# Designing a minibinder for a carboxypeptidase regulatory-like domain

The surface this binder covers is a face of β-strands edged by loops, with aromatic and charged side chains. It belongs to a carboxypeptidase regulatory-like domain-containing protein from Planctomycetota.

Target sequence: MASLGLFLASGCSEGPELGIVSGTVKLQGQAVPFAYVMFQPVDPPGTYGAAYTKADGTYELRFSESRNGATLGKHQVKIRTASTDEIQVEDKNTGLMVTPELPKGYQGRLEFEFDRTVASGSNAHDFDLDPTKVPKPAKTSGTRRVRRAAFLP

Starting binder, a helical protein of 89 residues: MEILRRKLKLAEEIYLEVYELYEEGEIDLDDYKFEVQALIRLASENLRNAFGEEAEEAFEEFERFFRENEEEYKEAFEEFLRIFRRVIQ

Predicted structure:
């Protein structure tokens, strides 16, 4: 009987302690919009934190639907830049599809990897992308005709 | 409300396209998982921006489902759509 009560009380686990993570993604000092930033914990493995960068290249990780941040400890960070087709937006004045301003040297959809550690409290993690150091191109030929930027707030 | 319904329809279209690419072998399982995770994150950000606290129960419901069904990315997206449709009505 007491063990059953303890079992029910264990359902009050609220998940792991998180650090708040924010920062910027840039390429040659210029903001990278609509890049997907994912912090995947590695030791121990677990639930990732992720976010898309805004037009100014800033991001703030979301851990779950109700919590921001990422678990404490070491993470493998994956950052995927978007193809120009993915970030086209409608110009309200003309109705034409346009690409927002992109950094010089922007090469479409690429995947970058970094290592970072998340501590309790607030964490600032900035990323400077270097397309000459990409381990390999992104595997997906992608959702060529799908304009995911329409989801941006 | 119509804007949110259009976004939900777009999310479903994107998912179907990603699933089709995976099923046809154009992308592998890792790429499929990554694309689905990214899509769920985009859709949930829109839900949070539109409804805030009104959708809190929906967020808790999905979070429990996802925790209990790790690695079931097709089922996770389908469940997210079901919840999102219910909130939008």
């Amino acid at each position: 009987m007491a063990s059953l009560g303890l079992f029910l009380a264990s359902g009050c686990s609220e998940g792991p302690e998180l650090g708040i993570v924010s920062g910027t993604v840039k390429l040659q000092g210029q903001a990278v919009p609509f890049a997907y930033v994912m912090f995947q914990p590695v030791d121990p493995p677990g639930t990732y934190g992720a976010a898309y960068t805004k037009a100014d290249g800033t991001y703030e990780l979301r851990f779950s639907e109700s919590r921001n941040g990422a678990t404490l400890g070491k993470h493998q960070v994956k950052i995927r830049t978007a193809s120009t087709d993915e970030i086209q937006v409608e110009d309200k004045n003309t109705g034409l599809m346009v690409t927002p301003e992109l950094p010089k040297g922007y090469q479409g959809r690429l995947e970058f990897e970094f290592d970072r550690t998340v501590a309790s409290g607030s964490n600032a993690h900035d990323f400077d992308l270097d397309p000459t150091k990409v381990p390999k191109p992104a595997k997906t030929s992608g959702t060529r005709r799908v304009r995911r930027a329409a989801f941006l707030p | 409300m119509e804007i949110l319904r259009r976004k939900l329809k777009l999310a479903e279209e994107i998912y179907l396209e990603v699933y089709e690419l995976y099923e046809e072998g154009e992308i592998d399982l890792d790429d499929y998982k990554f694309e689905v995770q990214a899509l769920i994150r985009l859709a949930s950000e829109n839900l949070r921006n539109a409804f805030g606290e009104e959708a809190e129960e929906a967020f808790e419901e999905f979070e429990r489902f996802f925790r209990e069904n790790e690695e079931e990315y097709k089922e996770a997206f389908e469940e997210f759509l079901r919840i999102f449709r219910r909130v939008i009505q």

Every structure and outcome here is computed, with nothing measured in a lab. Each round changes the parent sequence, meaning the best binder so far. The first parent has no reliably predicted position on the target.

## Round 1

Problem: With Gln37 to Ile, Leu42 to Val and Ser44 to Arg, is the binder predicted to hold the target as well as before?

Solution: No, it holds less well in the model, and the parent stays. Ile and Val branch close to the backbone, which may strain helix 2. Neither design docks reliably, so contacts cannot explain the decline.

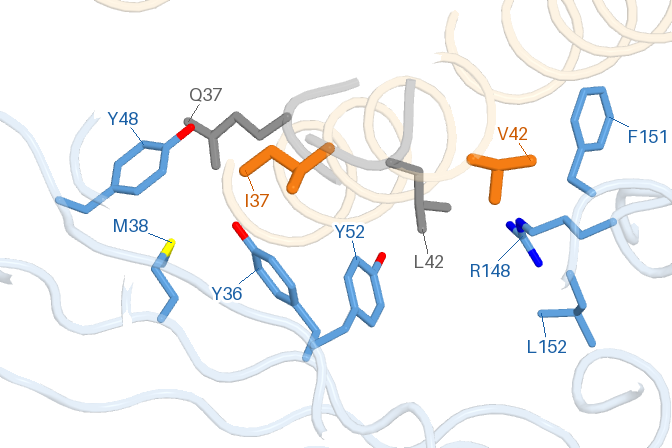
Leu42 to Val and Gln37 to Ile near target Tyr36, Tyr48 and Tyr52, with old side chains gray, new ones orange and target residues blue. The close-ups each come from a single predicted structure, whose polar contacts are dashed; only those that persist from model to model count as bonds in the text.

## Round 2

Problem: How would Leu10 to Tyr change the predicted interaction?

Solution: It likely wouldn't, and the parent stays. The new ring on helix 1 rests against target Arg147, Ala150 and Phe151, whereas the parent has no dependable placement. Contacts can appear without improving a design.

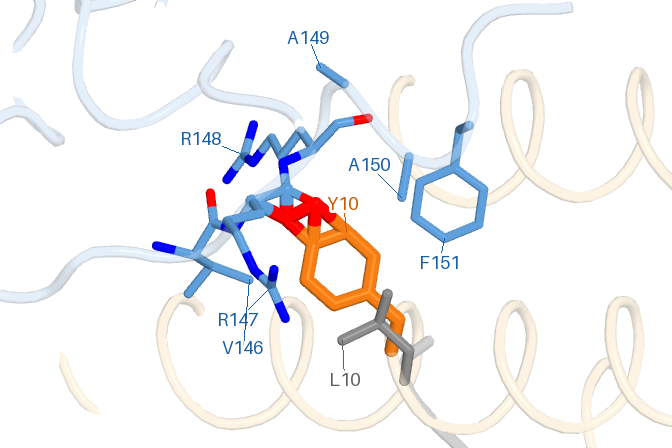
Leu10 to Tyr beside target Arg147, Ala150 and Phe151.

## Round 3

Problem: Does a variant with Asp31 to Val, Ser44 to His and Glu45 to Val lose predicted affinity?

Solution: Yes, and it is dropped. Helix 2 trades two acids for valines, perhaps a poor exchange facing an arginine-rich target, but the docking is too uncertain to show a cause.

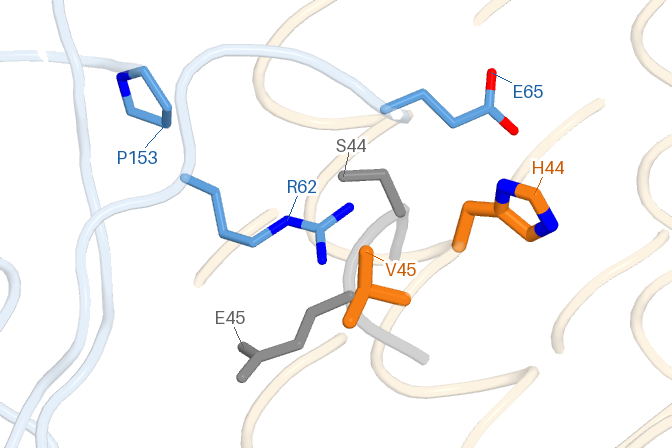
Glu45 to Val and Ser44 to His near target Arg62, Glu65 and Pro153.

## Round 4

Problem: What is the expected effect of Gln37 to Met on binding?

Solution: Essentially none, so the parent stays. Swapping an amide for a similarly long, nonpolar side chain on helix 2 leaves the binder without a settled position.

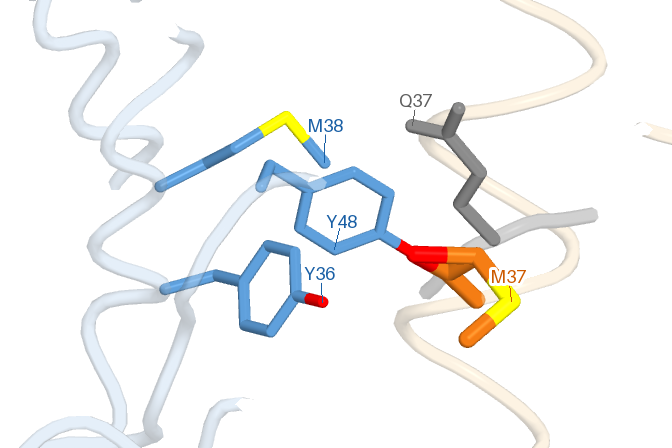
Gln37 to Met near target Tyr36, Met38 and Tyr48.

## Round 5

Problem: Are Asp31 to Glu and Ala38 to Pro likely to strengthen binding?

Solution: No, they are predicted to weaken it and are discarded. The first keeps its charge, while proline removes a backbone hydrogen-bond donor and may kink helix 2. No trustworthy contacts are available to test that idea.

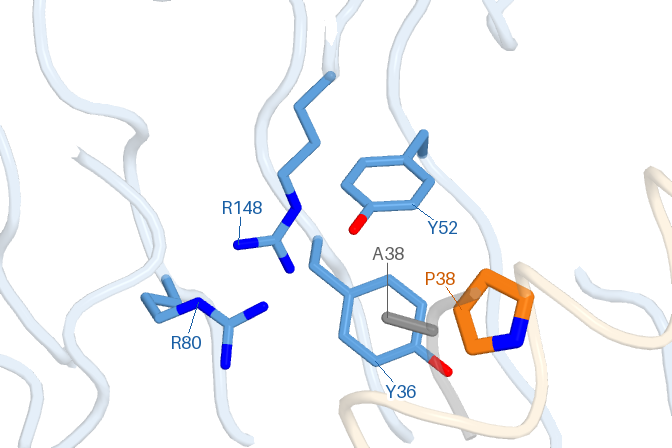
Ala38 to Pro near target Tyr36, Tyr52 and Arg80.

## Round 6

Problem: With Ala38 to Ser and Arg41 to Leu, does the modelled binder hold on as well as before?

Solution: Yes, and even better, so this becomes the parent. Helix 2 now has a defined seat. Ser38 touches target Tyr36 and hydrogen-bonds to Arg80 and, through backbone, to Tyr52. Leu41 lies against target Tyr36, Ala50, Ala51 and Tyr52, a largely nonpolar patch that plausibly suits leucine better than charged arginine. The two changes share the credit.

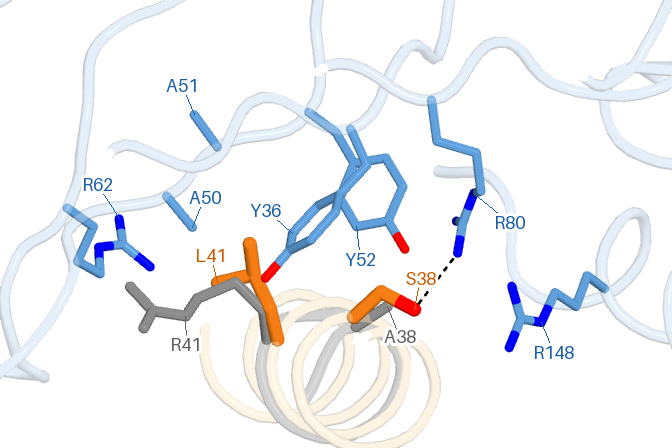
Arg41 to Leu and Ala38 to Ser among target Tyr36, Ala50, Ala51, Tyr52 and Arg80.

## Round 7

Problem: How would Ser38 to Tyr, Asn46 to Gly and Arg48 to Gln change the predicted interaction?

Solution: They would weaken it greatly, and the parent stays. Reliable docking vanishes, along with Ser38's hydrogen bonds, Asn46's bond to the backbone of target Phe151 and Arg48's salt bridge to target Glu65. Tyrosine may be too bulky for serine's place, and glycine may loosen helix 2, but these effects cannot be separated.

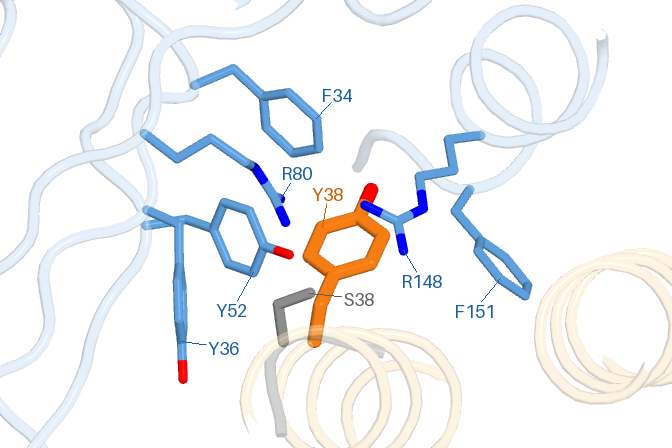
Ser38 to Tyr, laid onto the parent's pose, near target Tyr36, Tyr52 and Arg80.

## Round 8

Problem: Does a variant with Glu17 to Asn, Glu35 to Gln and Phe66 to Tyr lose predicted affinity?

Solution: Yes, a great deal, and it is dropped. In the parent, Glu17 on helix 1 pairs with target Arg147, and Glu35 on helix 2 with Arg80, Arg109 and Arg148. Phe66 on helix 3 has no consistent contact. Neutral amides cannot form salt bridges, which may explain why the variant no longer docks reliably.

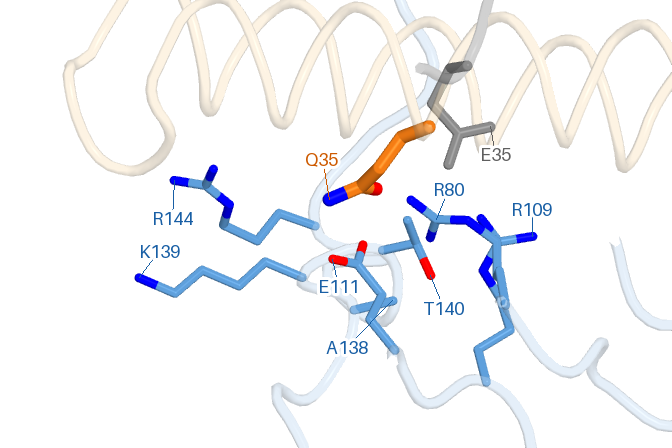
Glu35 to Gln near target Arg80, Arg109 and Thr140.

## Round 9

Problem: What is the expected effect of Ile27 to Gln on binding?

Solution: It is expected to enhance binding and joins the parent sequence. In this binder loop, Ile27 touches target Lys139 and Thr140, while Gln27 keeps only Lys139. A polar residue may suit these polar neighbors, but the binder also shifts: Leu10 leaves target Arg147 and Phe151 for Asp85 and Glu86, and Ile3 reaches Met97. Local contacts alone do not explain the gain.

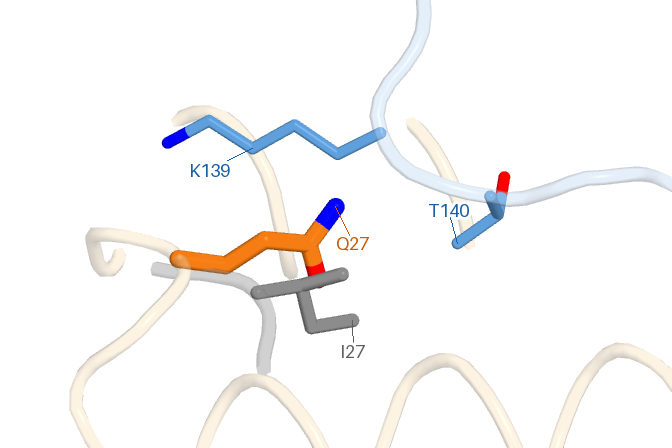
Ile27 to Gln beside target Lys139 and Thr140.

## Round 10

Problem: Are Ile14 to Met, Glu20 to Asp and Glu26 to His likely to strengthen binding?

Solution: No, the prediction is weaker binding, and the parent stays. On helix 1, Ile14 sits against target Glu86 and Gly142, while Met14 only grazes Glu86. Position 20 stays out of contact, and His26, in the loop, brushes target Lys139. The binder shifts and Glu35 loses its hydrogen bond to target Thr140, so the cost may be spread across the interface.

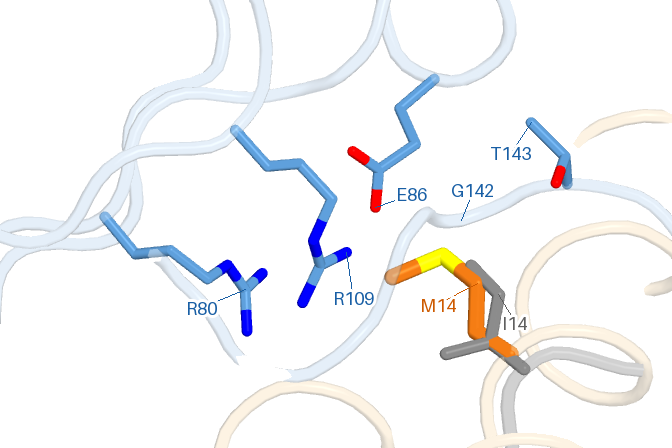
Ile14 to Met near target Glu86 and Gly142.

## Round 11

Problem: With Gln37 to Ser, Asn49 to Lys and Ala76 to Ile, is the binder predicted to hold on as well as before?

Solution: Yes, and far better, so all three are carried forward. Ser37 keeps glutamine's contact with target Tyr48 and adds a hydrogen bond to Tyr36. The binder shifts, bringing Lys7 onto target Phe151, Leu10 onto Arg148 and Lys33 onto Tyr48.

A short hydroxyl side chain may let helix 2 sit closer, which neither Ile nor Met offered earlier. Positions 49 and 76, on helices 2 and 4, make no lasting target contact but could affect the fold, so serine cannot take sole credit.

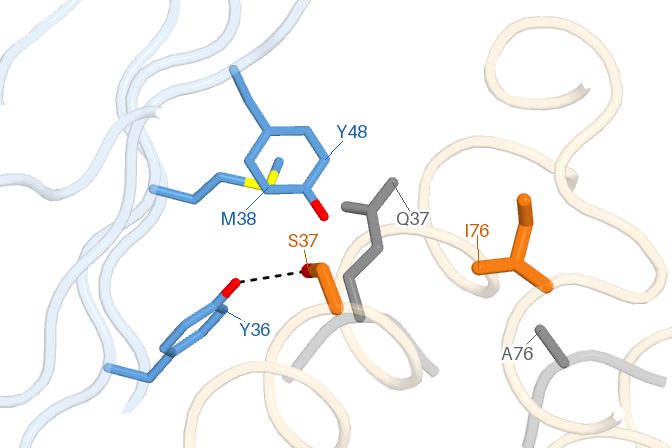
Gln37 to Ser and Ala76 to Ile, shown with target Tyr36, Met38 and Tyr48.

## Round 12

Problem: How would Glu70 to Tyr change the predicted interaction?

Solution: It would weaken it sharply, and the parent stays. Glu70 on helix 3 hydrogen-bonds to target Thr47, whereas tyrosine finds no steady partner. The binder moves, gaining contacts at target Arg62 and Glu65 but losing those of Lys7 with Phe151 and Leu10 with Arg148. The glutamate's bond may help fix the whole orientation.

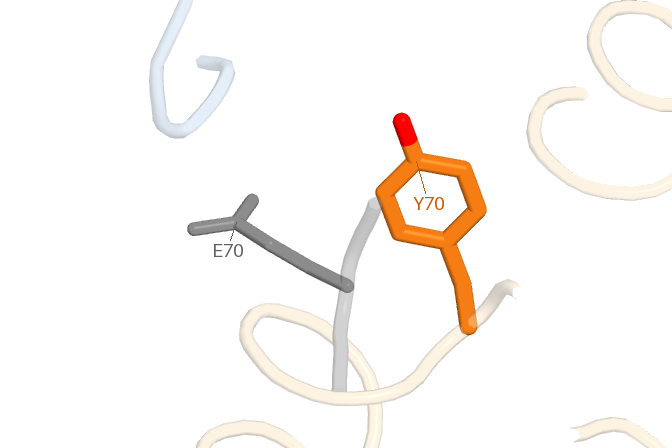
Glu70 to Tyr, with the parent laid onto the variant's pose and no target residue near enough to draw.

## Round 13

Problem: Does the Glu63 to Lys variant lose predicted affinity?

Solution: Yes, heavily, and it is dropped. Glu63 on helix 3 lies against target Glu65 and hydrogen-bonds to its backbone. Lysine might seem a natural partner for that acid, yet it makes no stable contact, perhaps because it cannot accept a backbone hydrogen bond as a carboxylate does. The binder shifts, and Lys7, Leu10 and Asp31 lose target contacts too.

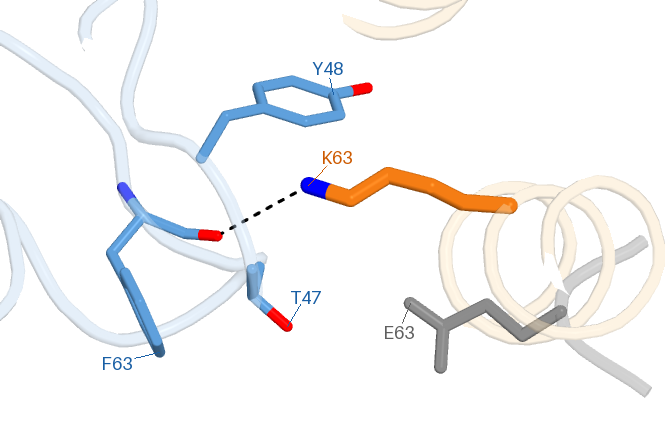
Glu63 to Lys, with the parent laid onto the variant's pose, near target Thr47, Tyr48 and Phe63.

## Round 14

Problem: What is the expected effect of the binder's Phe34 to Tyr on binding?

Solution: It is expected to diminish binding greatly, so the parent stays. Phe34 on helix 2 nestles among target Tyr36, Met38, Lys78, Arg80 and Glu111. Tyrosine keeps all but Glu111 and adds hydrogen bonds to the backbone of Tyr36 and Arg80, while Ser38 loses its backbone bond to target Tyr52. Burying the hydroxyl may cost more in lost water and disturbed fit than its bonds repay.

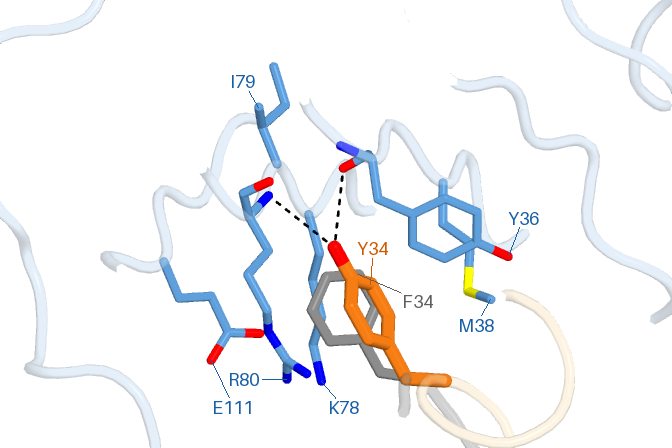
Phe34 to Tyr among target Tyr36, Met38, Lys78, Arg80 and Glu111.

## Round 15

Problem: Are Ile14 to Thr, Glu70 to Ser and Tyr73 to His likely to strengthen binding?

Solution: No, they are predicted to weaken it severely and are discarded. Position 14 only skims the target before and after. Ser70 loses the bond to target Thr47, as Tyr70 did, and His73, in a loop, loses tyrosine's ring contact and hydrogen bond with target Tyr48. The binder shifts and Lys33 also leaves Tyr48, suggesting that this edge of the interface has come loose.

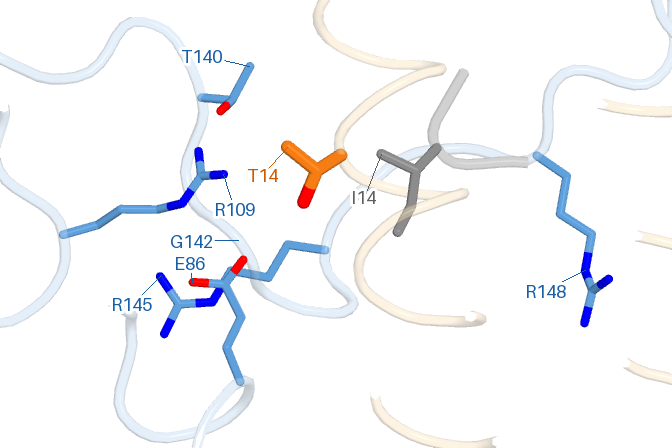
Ile14 to Thr near target Arg109, Gly142, Arg145 and Arg148.

## What this target wants

The best design comes from round 11. It carries Ile27 to Gln, Gln37 to Ser, Ala38 to Ser, Arg41 to Leu, Asn49 to Lys and Ala76 to Ile, and its confidently modelled interface far surpasses the start.

Final sequence: MEILRRKLKLAEEIYLEVYELYEEGEQDLDDYKFEVSSLILLASENLRKAFGEEAEEAFEEFERFFRENEEEYKEIFEEFLRIFRRVIQ

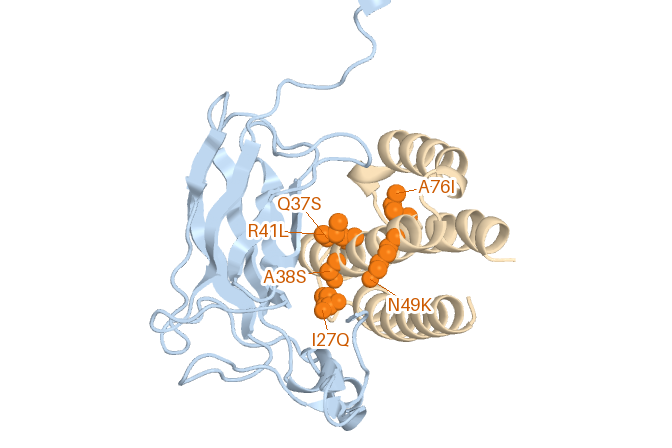
The final complex, with the target pale blue, the binder pale orange and changed side chains as orange spheres.

The predictions favor helix 2 lying across the target's strands. It needs a nonpolar ring at binder position 34, and does best with small hydroxyl side chains at 37 and 38 near target Tyr36 and leucines at 41 and 42 against Tyr52.

Around that core, they favor binder Glu35 facing target Arg80 and Arg109, Glu17 facing Arg148, Asp31 facing Lys139 and Arg48 facing Glu65, plus glutamine at 27. Binder Glu63, Glu70 and Tyr73 hydrogen-bond to the target's Glu65 backbone, Thr47 and Tyr48, respectively, while helix 1 meets Phe151.

The clearest changes to avoid, each tested alone, are Tyr at 34, Lys at 63 and Tyr at 70. With less certainty, since they came in groups, the predictions also disfavor proline or a bulky ring at 38 and neutral residues at 17 and 35.